The target is a DUF4351 domain-containing protein from Cyanophyceae.

Target sequence: MKLSPLFSQRLEEATQSGKQEGRREILENLLVFRFGQLDDQLEVIIEQIMELPKEDLNRLILKLSSLSRDELLARFGGKN

Starting nanobody, numbered sequentially along the chain: QVQLQESGGGLVAAGGSLRLSCAASGNISSFNMLGWYRQAPGKERELVASIYSQGIIYYADSVKGRFTISRDNAKNTVYLAMASLKPEDTAVYYCAARYRTLGGGGGLIVRSIYYWGQGTQVTVSS

Predicted complex (target, then binder):
């Protein structure tokens, strides 16, 4: 059974709207797991990471286990 | 439950300025993030600017240097001053407040609750 065109459009809009929040939540949990808390500096870093092209984001996620907090701050933090 | 109401949107020529306000029905100092999002037709809602509980501020690269976020805790109000507006800034602007429980005492899952305003339209003509 196929969904109606209107329902399919609504579902796609909801999925698209949720992608940024889902990505943000994944990053939030990874940083809490890695560093134990999510302070304001890490919050800004998350938003800067979210601005990366998806390919660069994927490469960064693979490296998160090896990056220090200072390395993240050097790459992203301090520019407000 | 917190209610947020945006105001200050409208039509403005490119290069112009607008100041958005967001009045909250509750104490805004209790949120871990206050921010402005925008959504243009056919695009995902995107974070434009945010203030965090200790006062650190984020701006999206597309607005850095042109937009200024601020808050007035006594008035329970968040502001977005927009200058040097471009047609690309045309969007519905939403005020947001986020309450979050962090995974400190052994909780490893971040949980967030967002409160959203109804939105205010900003249209920048060329």
């Amino acid at each position: 059974m196929k969904l109606s065109p209107l329902f399919s459009q609504r579902l796609e809009e909801a999925t698209q709207s949720g992608k940024q929040e889902g990505r943000r939540e994944i990053l939030e949990n990874l940083l809490v797991f890695r560093f134990g808390q999510l302070d304001d500096q890490l919050e800004v870093i998350i938003e800067q990471i979210m601005e990366l092209p998806k390919e660069d984001l994927n490469r960064l996620i693979l490296k998160l286990s090896s990056l220090s907090r200072d390395e993240l701050l050097a790459r992203f933090g301090g520019k407000n | 439950q917190v209610q947020l109401q945006e105001s200050g949107g409208g039509l403005v020529a490119a290069g112009g300025s607008l100041r958005l306000s967001c009045a909250a029905s509750g104490n805004i100092s209790s949120f871990n993030m206050l921010g402005w999002y925008r959504q243009a037709p056919g695009k995902e809602r995107e974070l434009v600017a945010s203030i965090y509980s200790q006062g650190i501020i984020y701006y999206a690269d597309s607005v850095k240097g042109r937009f200024t976020i601020s808050r007035d805790n006594a008035k329970n109000t968040v502001y977005l001053a927009m200058a040097s507006l471009k047609p690309e800034d045309t969007a519905v602007y939403y005020c947001a407040a986020r309450y979050r429980t962090l995974g400190g005492g052994g909780g490893l899952i971040v949980r967030s609750i967002y409160y959203w305003g109804q939105g205010t339209q900003v249209t920048v003509s060329s």

The structures and binding changes described here all come from computer predictions, not lab measurements.

What happens when the binder's Y52, in CDR2, becomes threonine? Y52T is predicted to impair binding, so the starting design remains the parent. The tyrosine lies against the target's D40, E43 and V44, whereas the variant has no reliable placement on the target. Threonine is probably too short to cover the same stretch of helix.

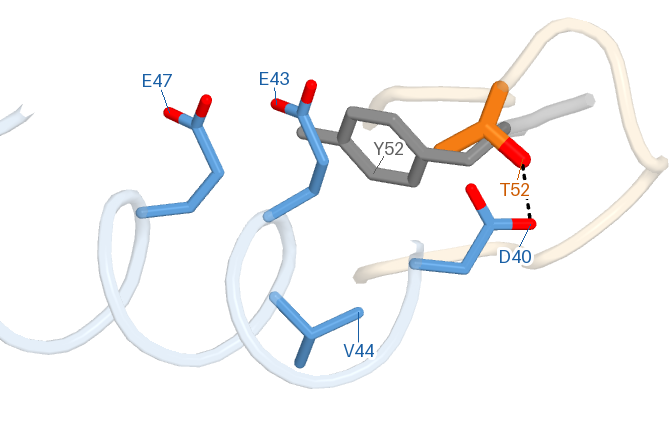
Y52T beside target D40, E43, V44 and E47, with the old side chain in gray, the new one in orange and target residues in blue. The close-ups each come from a single predicted structure, whose polar contacts are dashed; the text follows the consensus of the predictions, so the two can differ.

How does Y58F in CDR2 fare together with I109V in CDR3? This variant scores above the parent and takes its place. Y58 rests on the target's V44, E47 and Q48 and hydrogen bonds to E51. F58 gives up that bond but lies against V44, E47 and E51, which suggests the hydroxyl is dispensable. Binder residue 109 only grazes target N29, before and after. Neither replacement can be credited alone.

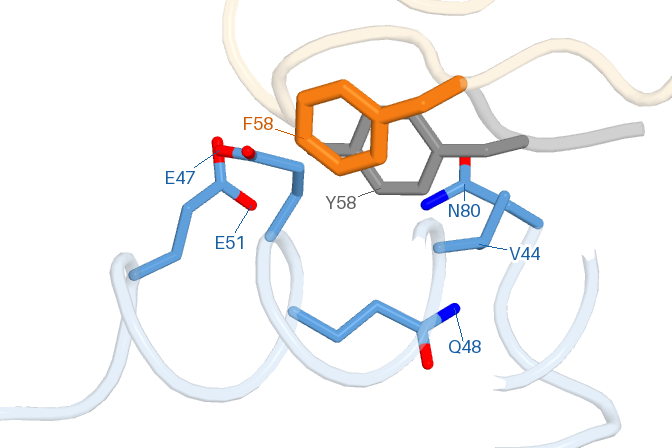
Y58F with target V44, E47, Q48 and E51.

What about I56Y and F58R, both in CDR2? The pair is expected to hurt binding badly and is dropped. In the parent, I56 sits against target D40 and Q41, and F58 covers V44, E47 and E51. The variant cannot be placed with confidence. Arginine might seem a good match for those glutamates, but losing the ring, adding bulk at 56, or both may outweigh any attraction.

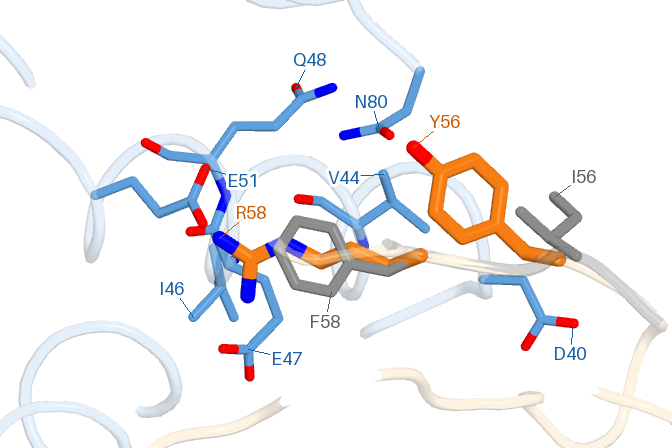
F58R and I56Y laid onto the parent's pose, near target D40, V44, E47 and E51.

What do R98L and Y114R do in CDR3? Together they score far below the parent, and neither is kept. R98 forms salt bridges with target E28 and E43, while Y114 just brushes target R24. No dependable bound arrangement emerges for the variant. Leucine cannot make those bridges, and the new arginine may be repelled by R24, so either could be responsible.

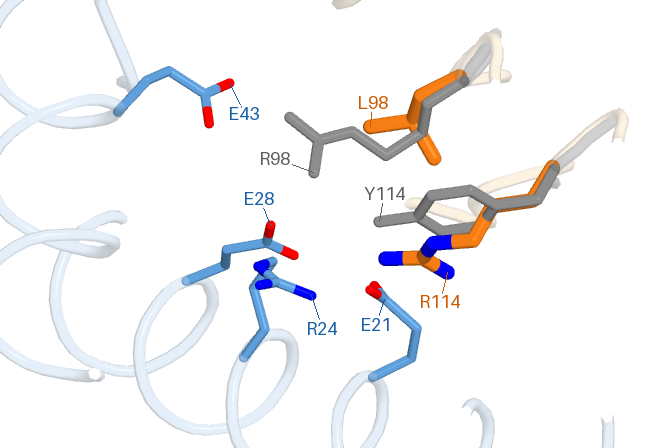
R98L and Y114R laid onto the parent's pose, with target E21, R24, E28 and E43.

Does R111I, also in CDR3, change anything? It scores about level with the parent and is not carried forward. Neither side chain has a lasting contact with the target, which may explain why such a different chemistry is tolerated. The binder's L102 picks up a contact with target V32, to no evident benefit.

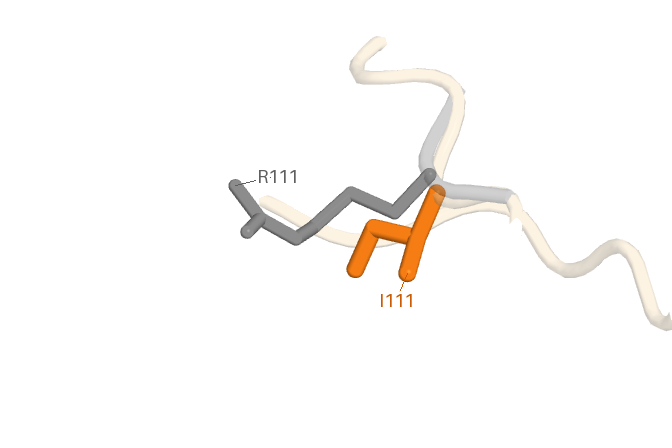
R111I with the parent laid onto the variant's pose and no target residue near enough to draw.

And if R111I comes with Y114L? That combination is predicted to impair binding, so the parent stays. Position 111 again has no steady partner, and binder L102 again meets target V32. At 114, a faint touch on target R24 gives way to one on E21. Since R111I alone is neutral, Y114L is the likelier cause, though such marginal contacts do not explain why.

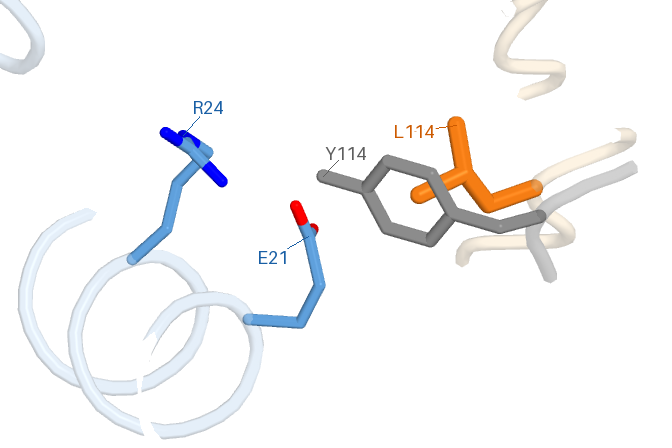
Y114L near target E21 and R24.

What does serine do in place of CDR3's V110? V110S leaves predicted binding about the same and is not adopted. The valine nestles against target E28, N29 and V32 and makes a backbone hydrogen bond to N29. Serine keeps only that bond, but the binder's neighboring V109 settles onto N29 and V32, perhaps making up for the lost packing.

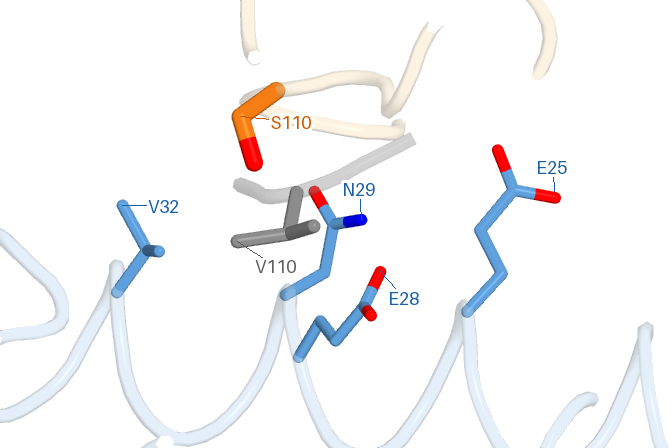
V110S with target E25, E28, N29 and V32.

What if the binder's Y114 loses only its hydroxyl? Y114F scores below the parent and is set aside. The tyrosine makes glancing contact with target R24, and the phenylalanine has no consistent partner. The hydroxyl therefore seems useful. It does hydrogen bond to target E21 in the starting design, but this parent's contacts offer no clear explanation.

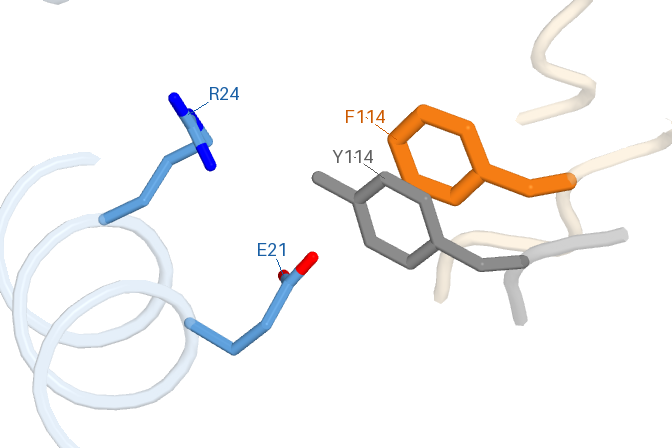
Y114F alongside target E21 and R24.

How does lysine compare with arginine at position 98 in CDR3? R98K is predicted to improve binding, and this variant becomes the parent. Both side chains form salt bridges with target E28 and E43, but the arginine also sits close to the target's positively charged R24, and the lysine does not. Keeping the attraction while easing that repulsion plausibly accounts for the gain, even though a hydrogen bond from binder N32 to target E43 disappears.

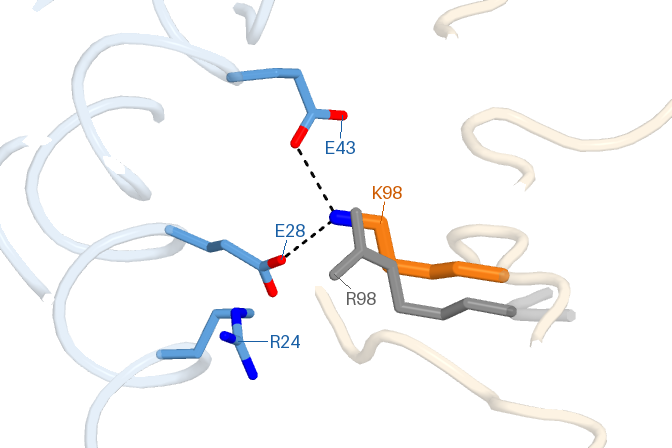
R98K among target R24, E28 and E43.

What follows from putting isoleucine at CDR2's position 58? F58I is expected to hurt binding severely, so phenylalanine stays. Where the ring spans target V44, E47 and E51, isoleucine reaches only V44. Two framework contacts also vanish: binder L47 against target E47, and the backbone hydrogen bond between binder D61 and target E51. A hydrophobic side chain is apparently not enough here without the breadth of a ring.

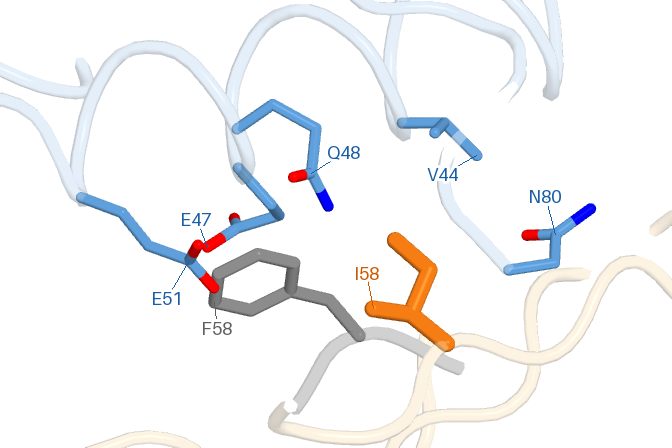
F58I with target V44, E47, Q48 and E51.

What about the next CDR2 residue, with Y59G? The variant scores much like the parent, which is retained. Neither tyrosine nor glycine engages the target consistently here. Adjacent residues on a strand often face opposite ways, which may be why one ring can matter so much and its neighbor so little.

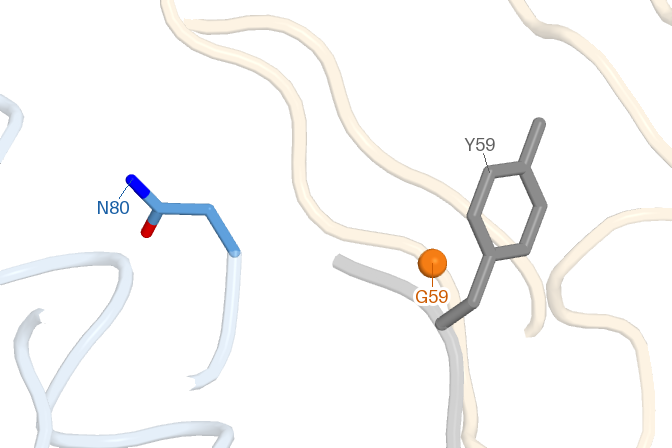
Y59G with target N80.

How does valine fare at the binder's position 52? Y52V scores far below the parent and is discarded. The tyrosine's packing on target D40, E43 and V44 gives way to a complex too uncertain to interpret. Valine is short and branched like threonine but has no polar group, so the two results together point to size and shape as the shared problem.

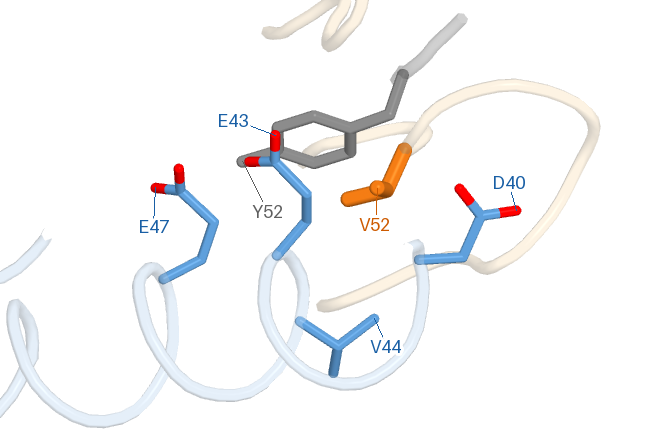
Y52V near target D40, E43, V44 and E47.

What comes of combining Q54M in CDR2 with K98Y in CDR3? The pair is predicted to impair binding and is not kept. The nanobody also sits differently on the target. Q54 lies against target D40 and makes a backbone hydrogen bond to it, whereas M54 lands on G18, E21 and E25, with a backbone bond to E25. Y98 hydrogen bonds to target E28 and touches E28 and L38, but the lysine's salt bridges to E28 and E43 are gone. Losing that charge may loosen the original arrangement, though the replacements cannot be judged separately.

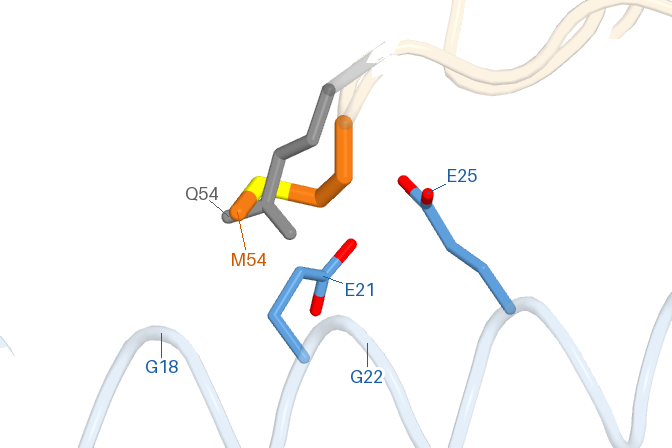
Q54M with target G18, E21, G22 and E25, the parent laid onto the variant's pose.

What is the effect of two smaller CDR3 residues, L108G and Y114V? They are expected to hurt binding greatly, and the parent stands. In this parent, L108 rests on target N29 and Y114 on target E21. Afterwards G108 merely skims target V32, and V114 has no stable contact. Binder K98 loses its salt bridge to target E43, and binder V109 its backbone bond to N29, while a new backbone bond links binder G42 to target E13. The loop may be losing support from either replacement or both.

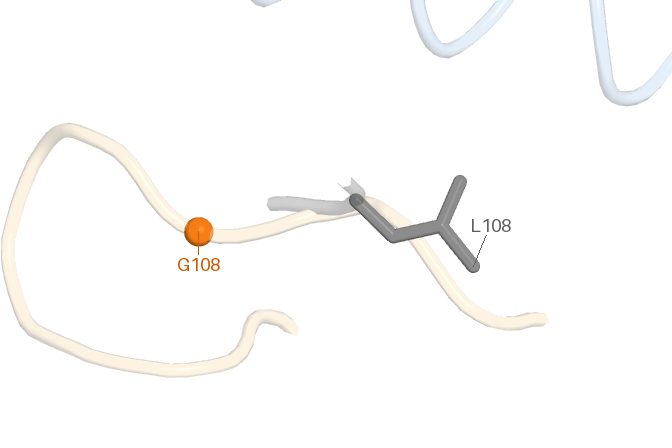
L108G with the parent laid onto the variant's pose and no target residue close enough to show.

What does a positive charge do at the binder's position 52, among the target's acidic residues? Y52K is predicted to impair binding sharply and is rejected. The lysine does form salt bridges with target E43 and E47, and it lies against E43 and bonds to its backbone. Binder E44 even gains a bridge to target R23. But the tyrosine's contacts with target D40 and V44 are lost, as are binder F58's packing on V44 and the backbone bonds from binder Q54 and D61 to target D40 and E51. New charge pairs seem unable to replace a ring that helps seat the surrounding residues.

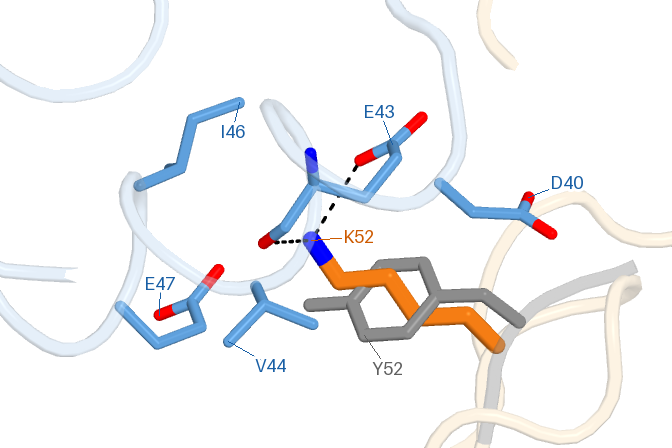
Y52K among target D40, E43, V44 and E47.

How about L108V alone in CDR3? Predicted binding is essentially unchanged, and leucine is retained. Its contact with target N29 dwindles to valine's light touch on E25 and N29, while binder V110 gains a contact with target E28. As with V110S, a neighbor in the loop may be compensating.

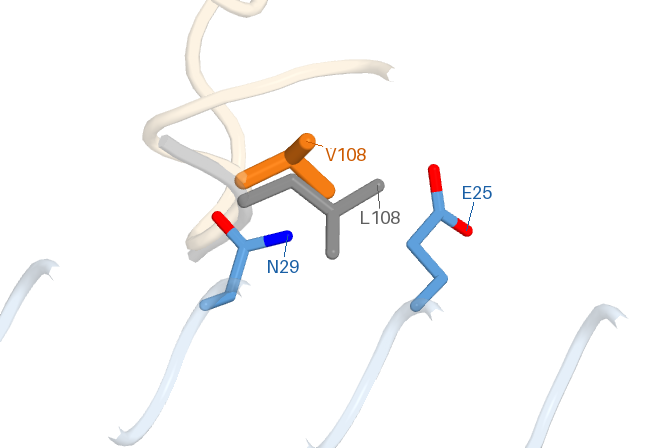
L108V beside target E25 and N29.

What happens when CDR2's I56 becomes methionine? I56M scores above the parent and is carried forward. Isoleucine touches target D40 and Q41. Methionine keeps both contacts, extends to V44 and makes a backbone hydrogen bond to D40, and binder S53 gains a backbone bond to D40 too. The longer, unbranched side chain probably lets the loop settle more closely around that aspartate.

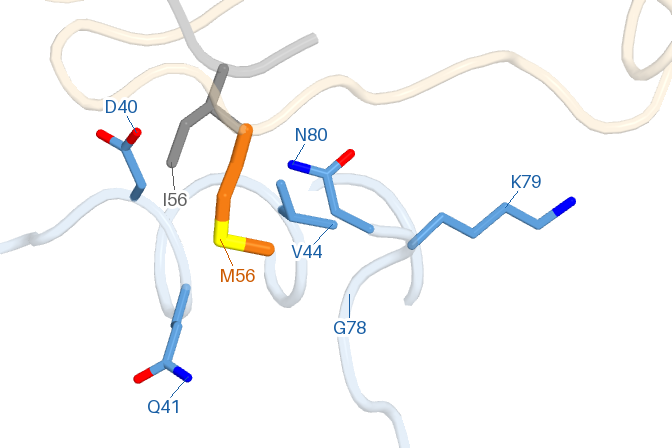
I56M with target D40, Q41 and V44.

The best design overall carries I56M, Y58F, R98K and I109V. It scores far above the starting nanobody, and its interface is predicted with confidence.

Its sequence is: QVQLQESGGGLVAAGGSLRLSCAASGNISSFNMLGWYRQAPGKERELVASIYSQGMIFYADSVKGRFTISRDNAKNTVYLAMASLKPEDTAVYYCAAKYRTLGGGGGLVVRSIYYWGQGTQVTVSS

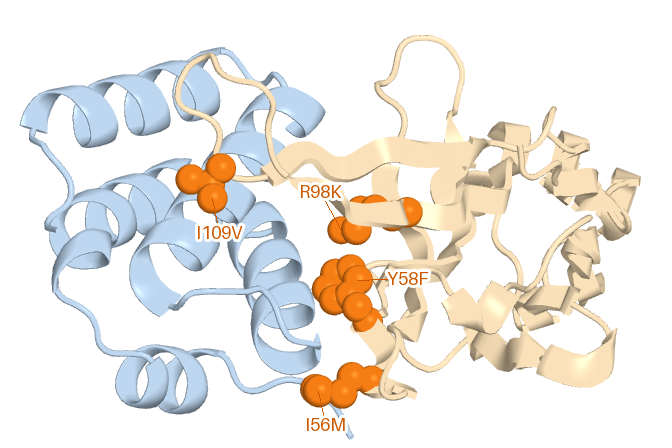
The whole final complex, with the target in pale blue, the binder in pale orange and the side chains that differ from the start as orange spheres.

The predictions favor a binder that meets this acidic, largely helical surface with aromatic rings as well as positive charges. In CDR2, that means tyrosine at 52 over target D40, E43 and V44, and phenylalanine at 58 across V44, E47, Q48 and E51. A flexible methionine suits 56, with binder residues 53 to 56 making backbone hydrogen bonds to target D40. The framework's L47 and D61 extend this patch to target E47 and E51.

In CDR3, the positive charges sit at 98 and 100, where K98 and R100 both pair with target E28 and E43. Lysine is favored at 98, probably because it avoids target R24. The binder's hydrophobic residues 108 to 110 cover target E25, N29 and V32, with backbone bonds to N29, and tolerate modest trimming. Tyrosine is best kept at 114 despite its sparse contacts, while 59 and 111 accept very different residues.

The predictions argue against short, branched side chains at 52 or 58, and against trading the ring at 52 for a charge simply because glutamates are nearby. Removing the charge at 98 also looks risky, although that evidence comes only from paired replacements.